A binder at this site on the mutator protein MutT, from an unclassified Geomicrobium, has to satisfy several kinds of chemistry at once. Arginines lie close to nonpolar side chains, while nearby loops present both aspartates and aromatic rings. Covering the nonpolar surface means displacing water from around charged groups, which then need suitable partners.

Target sequence: MKTRQMAVALINNQQGEYLFLKKRNDHDFLAGFYVPIGGHIRPEELINVKQACLREVYEETGLEQKDLHNVQYKYLLVRYVDDEIRLQYVFTMSTLGTPTSSEEGDLYWLTSEQLLTRRVTPPIKAMVEHFERDGKETNDMFVGTLGTGGWMQWSTLIDC

Starting nanobody sequence: EVQLQESGGGLVQAGGSLRLSCAASGSTFSSRNSGWYRQAPGKQREVVAVIFIGGQTDYVDSVKGRFTISRDNAKNTVYLQMNSLKPEDTAVYYCNVFGNDIDSKSEWGKGTLVTVSS

Structure prediction before any mutation:
């Protein structure tokens, strides 16, 4: 059984919009989809997944740690797919900085309403909905699991 | 590893219909998101339709109401029913499987040619 571990950043601007990357239509994966900033965690980064997240933010947007505020570990997304355990460590943050696009695709500031109508995978849509409804109103951390019906199920990590 | 094989392409008159099939081996469609993409001559590949693990579907605007993606988990096969075909639907159609991860690598089929004559 293998594990796959990713760091993900939900980045807001002053207007509450989310920074997403639109994958090019000719890309090998998620072609034409909007995805949040993030990527694979390197083995040596597992002791500090926040630092892996900040590295991905810099690589994909040019935003440095000094440009990022209120960095919180907010979600752990856990999925079991094809004998693989997939973990996404999601950090929420805000910025006053101006991101620059990478080779992977163009960057967009999108409202939560726009994200619901764009080509975004269902777990990411559900996470943004949960953040808007519940997550941003508390300092709690949440665990999300994907059920067989494609629905995210949320639980609060109380004793963390 | 997943291996994908498309079938069902061919020559059809405008207004006609075709059903594309994509059979998988090595993994099941019930545990993966799946899609159909197309590439017309001289153009970039574009998404046509996707079906997510949970059964939710999404379509590019130009095919809404004409094309239907579906999945038969028992046969480990994904279908694209294409109705009311137009010459601009002429392309090589590729099926794929992909994950929900932002860096998940897609597995692609070899493609099947659809030609719609006026």
């Amino acid at each position: 059984m293998k594990t796959r571990q990713m760091a993900v950043a939900l980045i807001n601007n002053q207007q509450g919009e989310y920074l997403f990357l639109k994958k090019r239509n000719d890309h090998d994966f998620l072609a034409g989809f909007y995805v949040p900033i993030g990527g694979h965690i390197r083995p040596e980064e597992l002791i500090n997944v926040k630092q892996a997240c900040l590295r991905e933010v810099y690589e994909e947007t040019g935003l440095e740690q000094k440009d990022l505020h209120n960095v919180q570990y907010k979600y752990l997304l856990v999925r079991y797919v094809d004998d693989e355990i997939r973990l996404q460590y999601v950090f929420t943050m805000s910025t006053l900085g101006t991101p620059t696009s990478s080779e992977e695709g163009d960057l967009y500031w999108l409202t939560s309403e726009q994200l619901l109508t764009r080509r975004v995978t269902p777990p990411i849509k559900a996470m943004v909905e949960h953040f808007e409804r519940d997550g941003k109103e508390t300092n709690d951390m949440f665990v999300g699991t994907l059920g067989t019906g494609g629905w995210m199920q949320w639980s609060t990590l109380i004793d963390c | 590893e997943v291996q994908l094989q498309e079938s069902g392409g061919g020559l059809v008159q405008a207004g006609g219909s075709l059903r594309l099939s994509c059979a998988a081996s090595g993994s099941t469609f019930s545990s993966r998101n799946s899609g159909w993409y197309r590439q017309a001559p001289g153009k970039q590949r574009e998404v046509v339709a996707v079906i997510f693990i949970g059964g939710q579907t999404d379509y590019v605007d130009s095919v809404k109401g004409r094309f239907t993606i579906s999945r038969d988990n028992a046969k480990n096969t994904v279908y694209l029913q294409m109705n009311s075909l137009k010459p601009e639907d002429t392309a090589v159609y590729y099926c794929n499987v992909f994950g929900n991860d932002i860096d998940s690598k897609s597995e692609w089929g070899k493609g099947t040619l659809v030609t719609v004559s006026s």

All structures and outcomes described here are computed from predictions of the interface, not measured. Residues are numbered sequentially along each chain, without an antibody numbering scheme.

In the starting design, the binder's CDR3 loop sets D101 among the target's arginines and I102 against a nonpolar patch. CDR2 covers target F33 and reaches R119, while CDR1 meets target D82. Each trial modifies the current lead, initially this design, and its substitutions are carried forward only if the variant ranks higher.

## Trial 1: R32T+F52Q+S104N

Binder R32 in CDR1 forms a salt bridge with target D82, F52 in CDR2 rests on target F33, T121 and P122, and S104 in CDR3 grazes target R4, F29 and R86. With all three replaced, predicted affinity falls sharply, and the binder cannot be placed reliably. Losing the aromatic contact or the charge pair could be responsible.

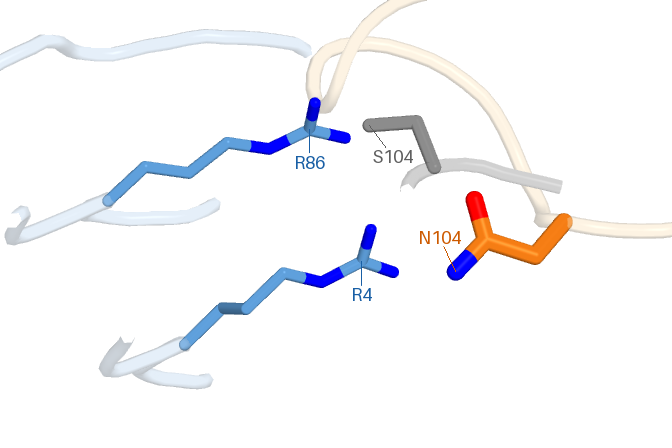
S104N near target R4 and R86, overlaid on the earlier pose, with the old side chain gray, the new one orange and target residues blue. Each close-up shows one of several predicted models, with close polar atoms joined by dashes; the text follows the consensus of the predictions, so the two can differ.

## Trial 2: G54T+D101L

Binder G54 in CDR2 skims target G149 and G150. Binder D101 pairs with target R4, R79 and R86 and hydrogen-bonds to Q88. The variant ranks far lower and has no dependable pose. Leucine probably leaves the arginines without a countercharge, although added bulk at position 54 may also matter.

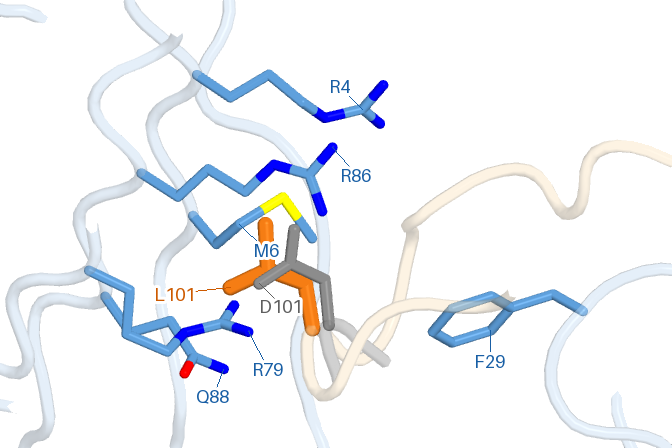
D101L among target R4, R79, R86 and Q88.

## Trial 3: F52W+D58P+D101Q

These substitutions enlarge the ring lying on target F33, remove the CDR2 aspartate paired with target R119, and neutralize binder D101. By the model, the variant is much less likely to bind. Its placement is uncertain, so the loss of acidic partners for the target's arginines is only a plausible explanation.

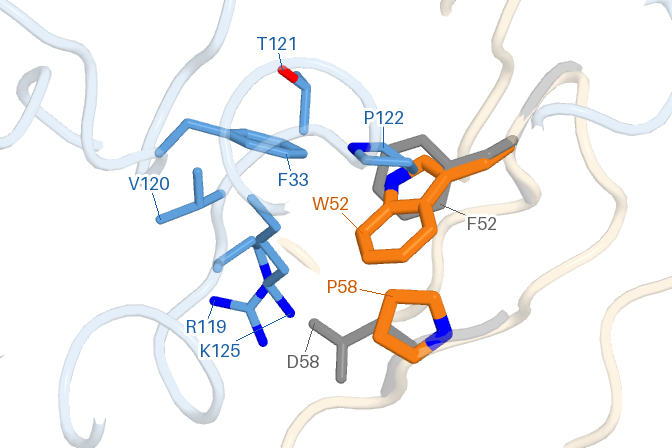
F52W+D58P overlaid on the earlier pose, with target F33, R119, T121 and P122.

## Trial 4: S27R+D58G+D103A

Binder S27 in CDR1 hydrogen-bonds to target D82, binder D58 pairs with target R119, and D103 in CDR3 lies against target M6 and F29. Replacing them is expected to reduce affinity greatly. No reliable complex emerges; shortening both aspartates may sacrifice charge pairing and surface contact together.

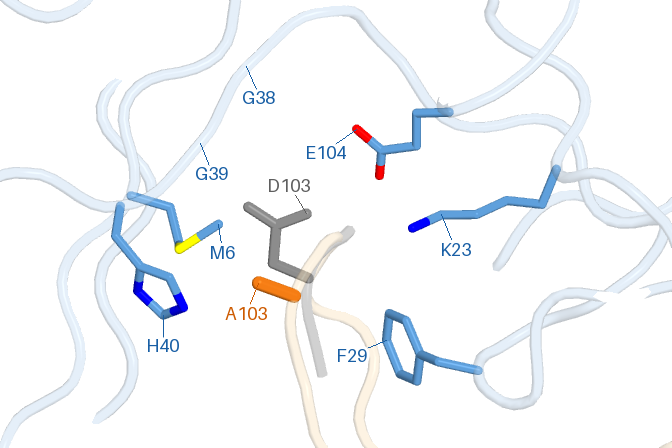
D103A beside target M6, F29, G39 and H40.

## Trial 5: G99T

Binder G99 in CDR3 makes only glancing contact with target L30 and R86. With threonine there, predicted affinity is essentially unchanged, and the substitution is not kept. The new side chain meets target V81 and hydrogen-bonds to R86. Losses elsewhere may offset this: binder F52 leaves target T121, and binder S106 loses a hydrogen bond to target D28.

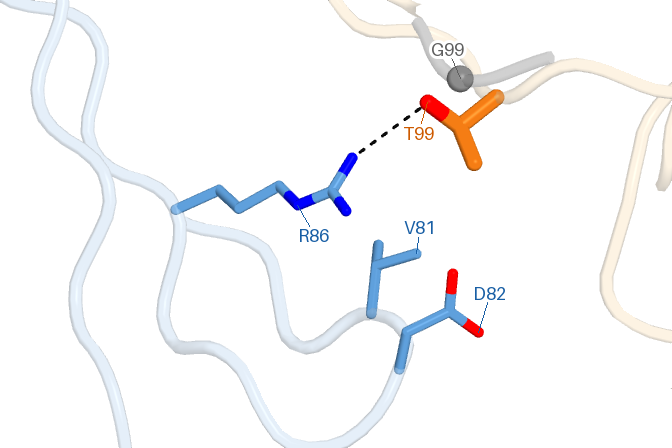
G99T with target V81, D82 and R86.

## Trial 6: Q56T+I102L+D103Q

Binder Q56 in CDR2 brushes target P122 and G150. In CDR3, I102 nestles against target M6, V35, P36 and G38, and D103 against target M6 and F29. The variant ranks far lower, without a trustworthy pose. Leucine branches differently from isoleucine and may fit the patch poorly, but its effect is not isolated.

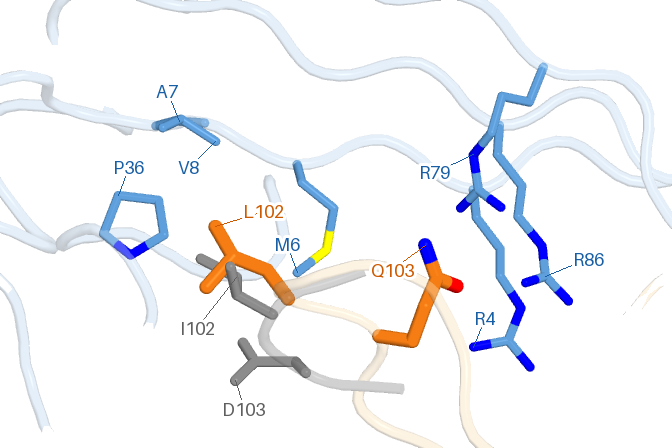
I102L+D103Q near target M6, A7, V8 and P36.

## Trial 7: F52L+S106R

Binder F52 covers target F33, T121 and P122, while S106 in CDR3 hydrogen-bonds to the backbone of target D28. The pair of substitutions is predicted to diminish binding severely. The geometry is unresolved, but leucine lacks the flat aromatic face, and arginine may be too long for the serine's place.

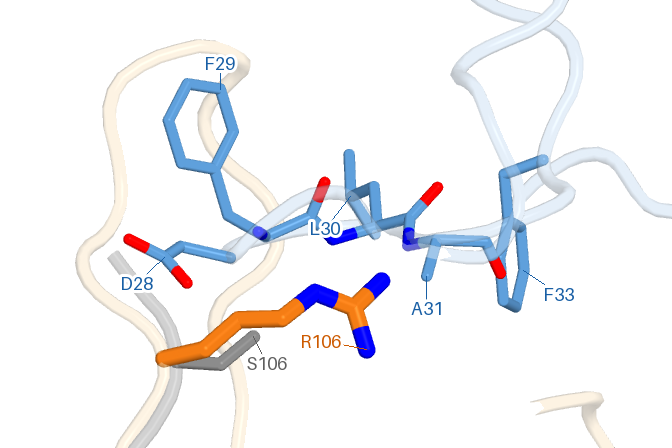
S106R overlaid on the earlier pose, beside target D28, F29 and L30.

## Trial 8: S104I

Binder S104 sits just within reach of target R4, F29 and R86. The isoleucine variant ranks about level with the current lead and is set aside. It lies against target R4 and R86, and neighboring binder residues gain contacts with target L30 and D28. Extra nonpolar contact beside these arginines apparently offers little.

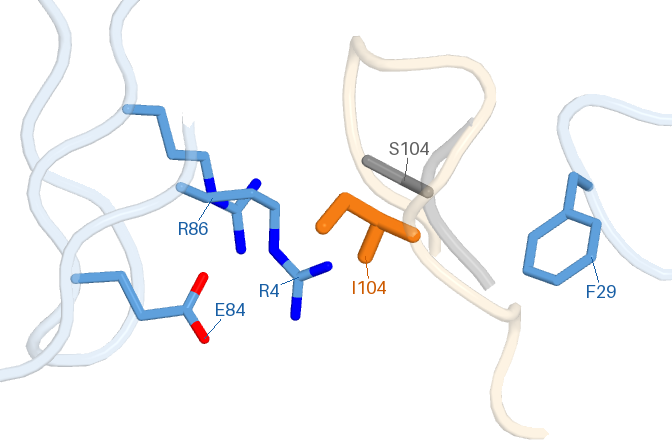
S104I with target R4, F29, E84 and R86.

## Trial 9: R32K+S104D

Lysine replaces the binder arginine paired with target D82, and aspartate replaces the serine near target R4 and R86. Predicted affinity rises, and this variant becomes the current lead. Binder D104 forms salt bridges with both arginines, taking over target R4 from binder D101, while K32 keeps only marginal contact with target D82. The added negative charge is the likelier cause, though the two substitutions are not separated here.

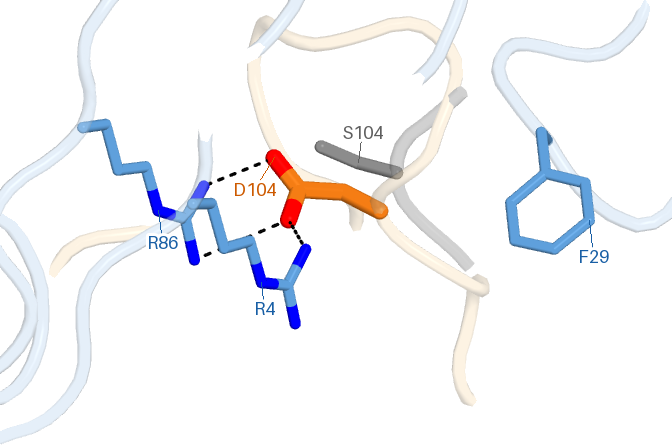
S104D beside target R4, F29 and R86.

## Trial 10: G99A+D104P+S106N

Within CDR3, G99 lightly touches target L30, D104 pairs with target R4 and R86, and S106 holds the backbone of target D28. Changing all three makes binding much less likely, by the model. No pose is dependable. Proline both removes the charge and restricts the backbone, which could unsettle the loop.

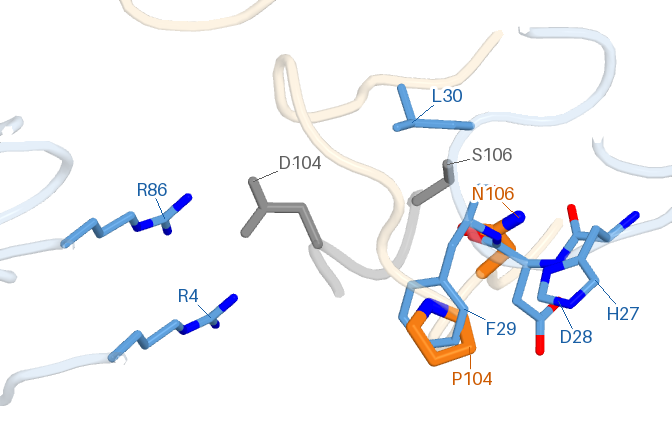
D104P+S106N overlaid on the earlier pose, with target R4, D28, F29 and R86.

## Trial 11: D101N

In the current lead, binder D101 forms salt bridges with target R79 and R86 and a hydrogen bond with Q88. Asparagine offers nearly the same shape without the charge. Predicted affinity falls steeply. The amide retains the bond to target Q88 and touches M6, but the salt bridges vanish. This single substitution strongly suggests that the position needs negative charge, beyond an ability to hydrogen-bond.

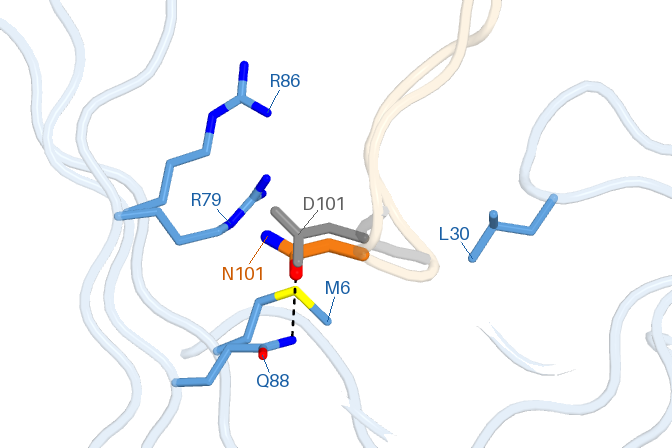
D101N among target M6, R79, R86 and Q88.

## Trial 12: Y59F+F98H+D101T

Binder Y59 in CDR2 grazes target R119, F98 in CDR3 lies on target L30 and F33, and D101 pairs with target R79 and R86. The variant ranks far lower and cannot be positioned with confidence. Neutralizing position 101 may suffice to explain this, and the more polar histidine could add to the cost.

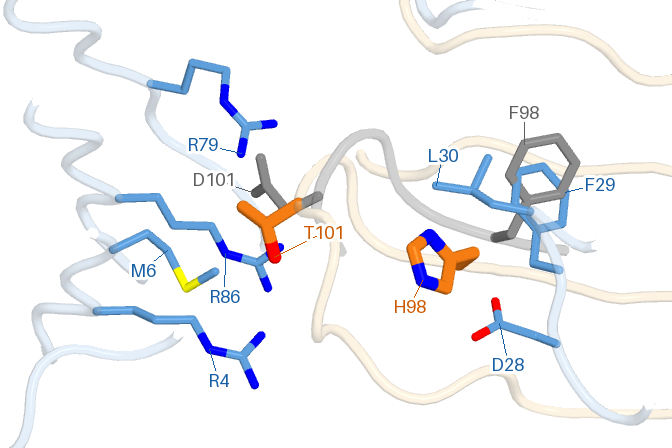
F98H+D101T with target F29, L30, R79 and R86.

## Trial 13: S31Y+G99K+S106N

Binder S31 in CDR1 hydrogen-bonds to target D82, G99 lies near target L30, and S106 bonds to target D28. Enlarging all three is expected to reduce affinity sharply. With no reliable structure, the cause stays open, though lysine could bring unwelcome positive charge near target R86.

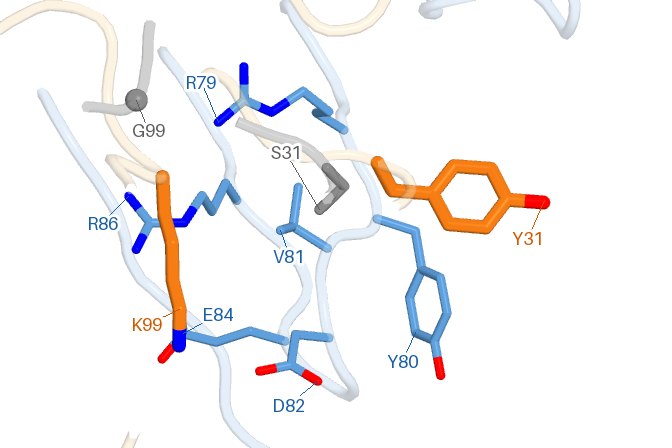
S31Y+G99K near target R79, V81, D82 and R86.

## Trial 14: D104M

Methionine replaces the binder aspartate that bridges target R4 and R86. Predicted affinity falls, though less than on neutralizing position 101. The new side chain rests against target R86 without pairing with its charge. Together with the indifferent result for isoleucine, this suggests that the benefit at position 104 comes from the carboxylate.

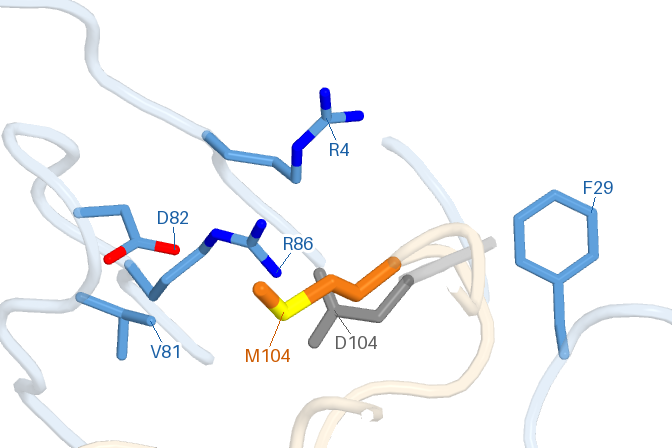
D104M with target R4, F29 and R86.

## Trial 15: S31R+K32L+D101E

Binder S31 hydrogen-bonds to target D82, which binder K32 only just reaches, and D101 pairs with target R79 and R86. The combination is predicted to boost binding greatly and becomes the current lead.

Binder E101 preserves the salt bridges, and its longer chain also lies against target M6, R86 and Q88. Binder R31 contacts target V81 and uses its backbone to hydrogen-bond to target R79, while L32 finds no steady partner. Elsewhere, framework R45 gains a bond to the backbone of target H27, and binder I102 loses contact with target L30 and V35. Retaining charge while improving packing may explain the gain, but no single substitution can take the credit.

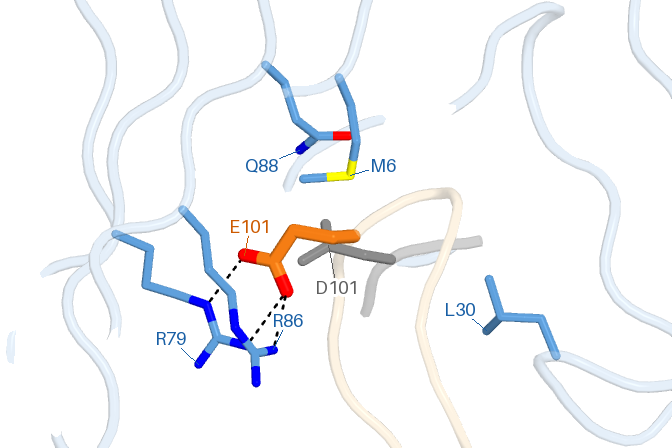
D101E among target M6, L30, R79, R86 and Q88.

## Trial 16: G54L+F98M+I102L

Binder G54 skirts target G149 and G150, and F98 covers target F29, L30 and F33. Binder I102 fits against target M6, V8, P36 and G38, with its backbone bonded to Q88. The variant ranks far lower, and its pose is uncertain. All the replacements are nonpolar, so shape or backbone flexibility probably matters in at least one of these places.

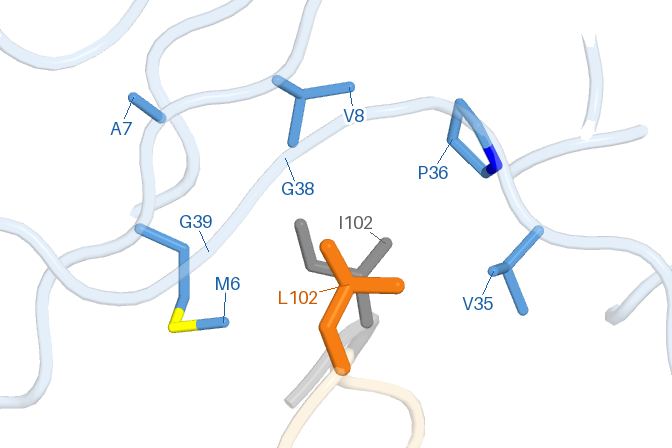
I102L beside target M6, V8, P36 and G38.

## Trial 17: S106R

Binder S106, hydrogen-bonded to the backbone of target D28, now changes alone. Predicted affinity drops sharply. The arginine touches target F29 and forms a salt bridge with D82, but also approaches the positive charge of target R86. Framework Y37 and R45 lose their hydrogen bonds to target A31 and H27, respectively. Repulsion and a shifted interface appear to outweigh the new charge pair.

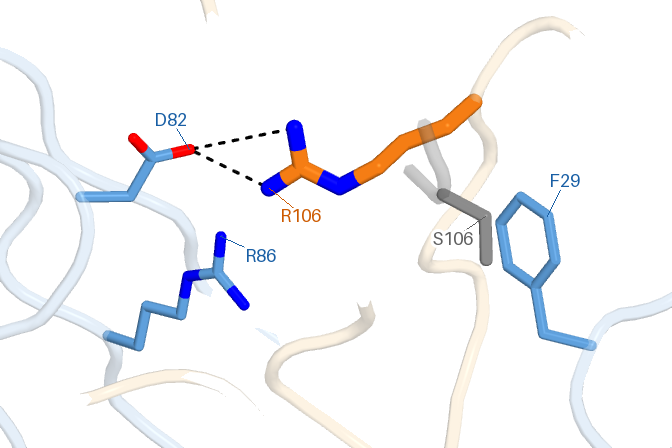
S106R with target F29, D82 and R86, the old binder overlaid on the new pose.

## Trial 18: L32K

Binder L32 in CDR1 has no persistent contact with the target. Returning it to lysine is expected to enhance affinity, and the variant becomes the current lead. K32 forms a salt bridge with target D82, the likely source of the gain. Lysine hardly reaches that aspartate in trial 9, so the pairing seems to depend on the surrounding residues.

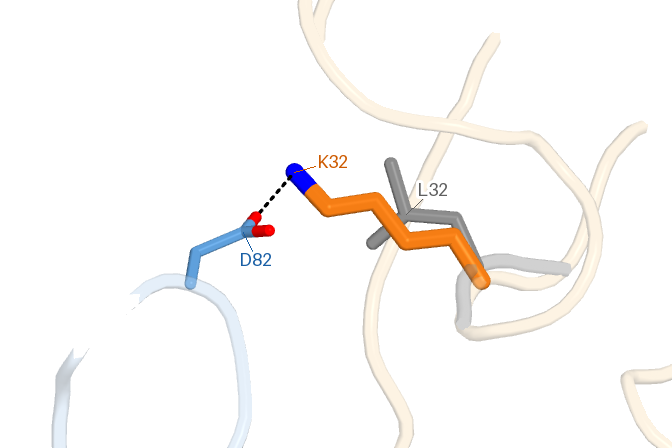
L32K beside target D82.

## What the target favors

The best design overall comes from trial 18 and carries S31R+R32K+D101E+S104D. It ranks far higher than the starting design, and its interface is predicted with confidence.

Final sequence: EVQLQESGGGLVQAGGSLRLSCAASGSTFSRKNSGWYRQAPGKQREVVAVIFIGGQTDYVDSVKGRFTISRDNAKNTVYLQMNSLKPEDTAVYYCNVFGNEIDDKSEWGKGTLVTVSS

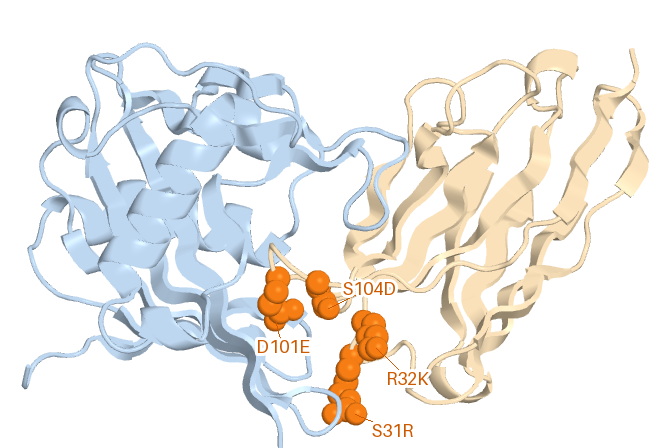
The final complex, with the target pale blue, the binder pale orange and side chains that differ from the start as orange spheres.

The predictions favor an acidic CDR3 facing target R4, R79 and R86. The clearest need is a carboxylate at binder position 101, glutamate in the best design, supported by aspartate at 104. In CDR1, they favor lysine over leucine at 32, opposite target D82. Arginine at 31 belongs to a favorable combination, though its own share is unknown.

Around these charges, the modelled interface rests on binder F52 and F98 over target F33 and its neighbors, binder I102 and D103 beside target M6, and binder D58 against target R119. These residues are changed only in combinations, all unfavorable, so keeping them is prudent without each being proven essential. Serine suits binder position 106, where it hydrogen-bonds to the target's backbone.

The predictions argue against neutralizing binder position 101 or 104 and against arginine at 106, near target R86. Merely adding contact, as threonine at 99 and isoleucine at 104 do, brings no clear predicted gain.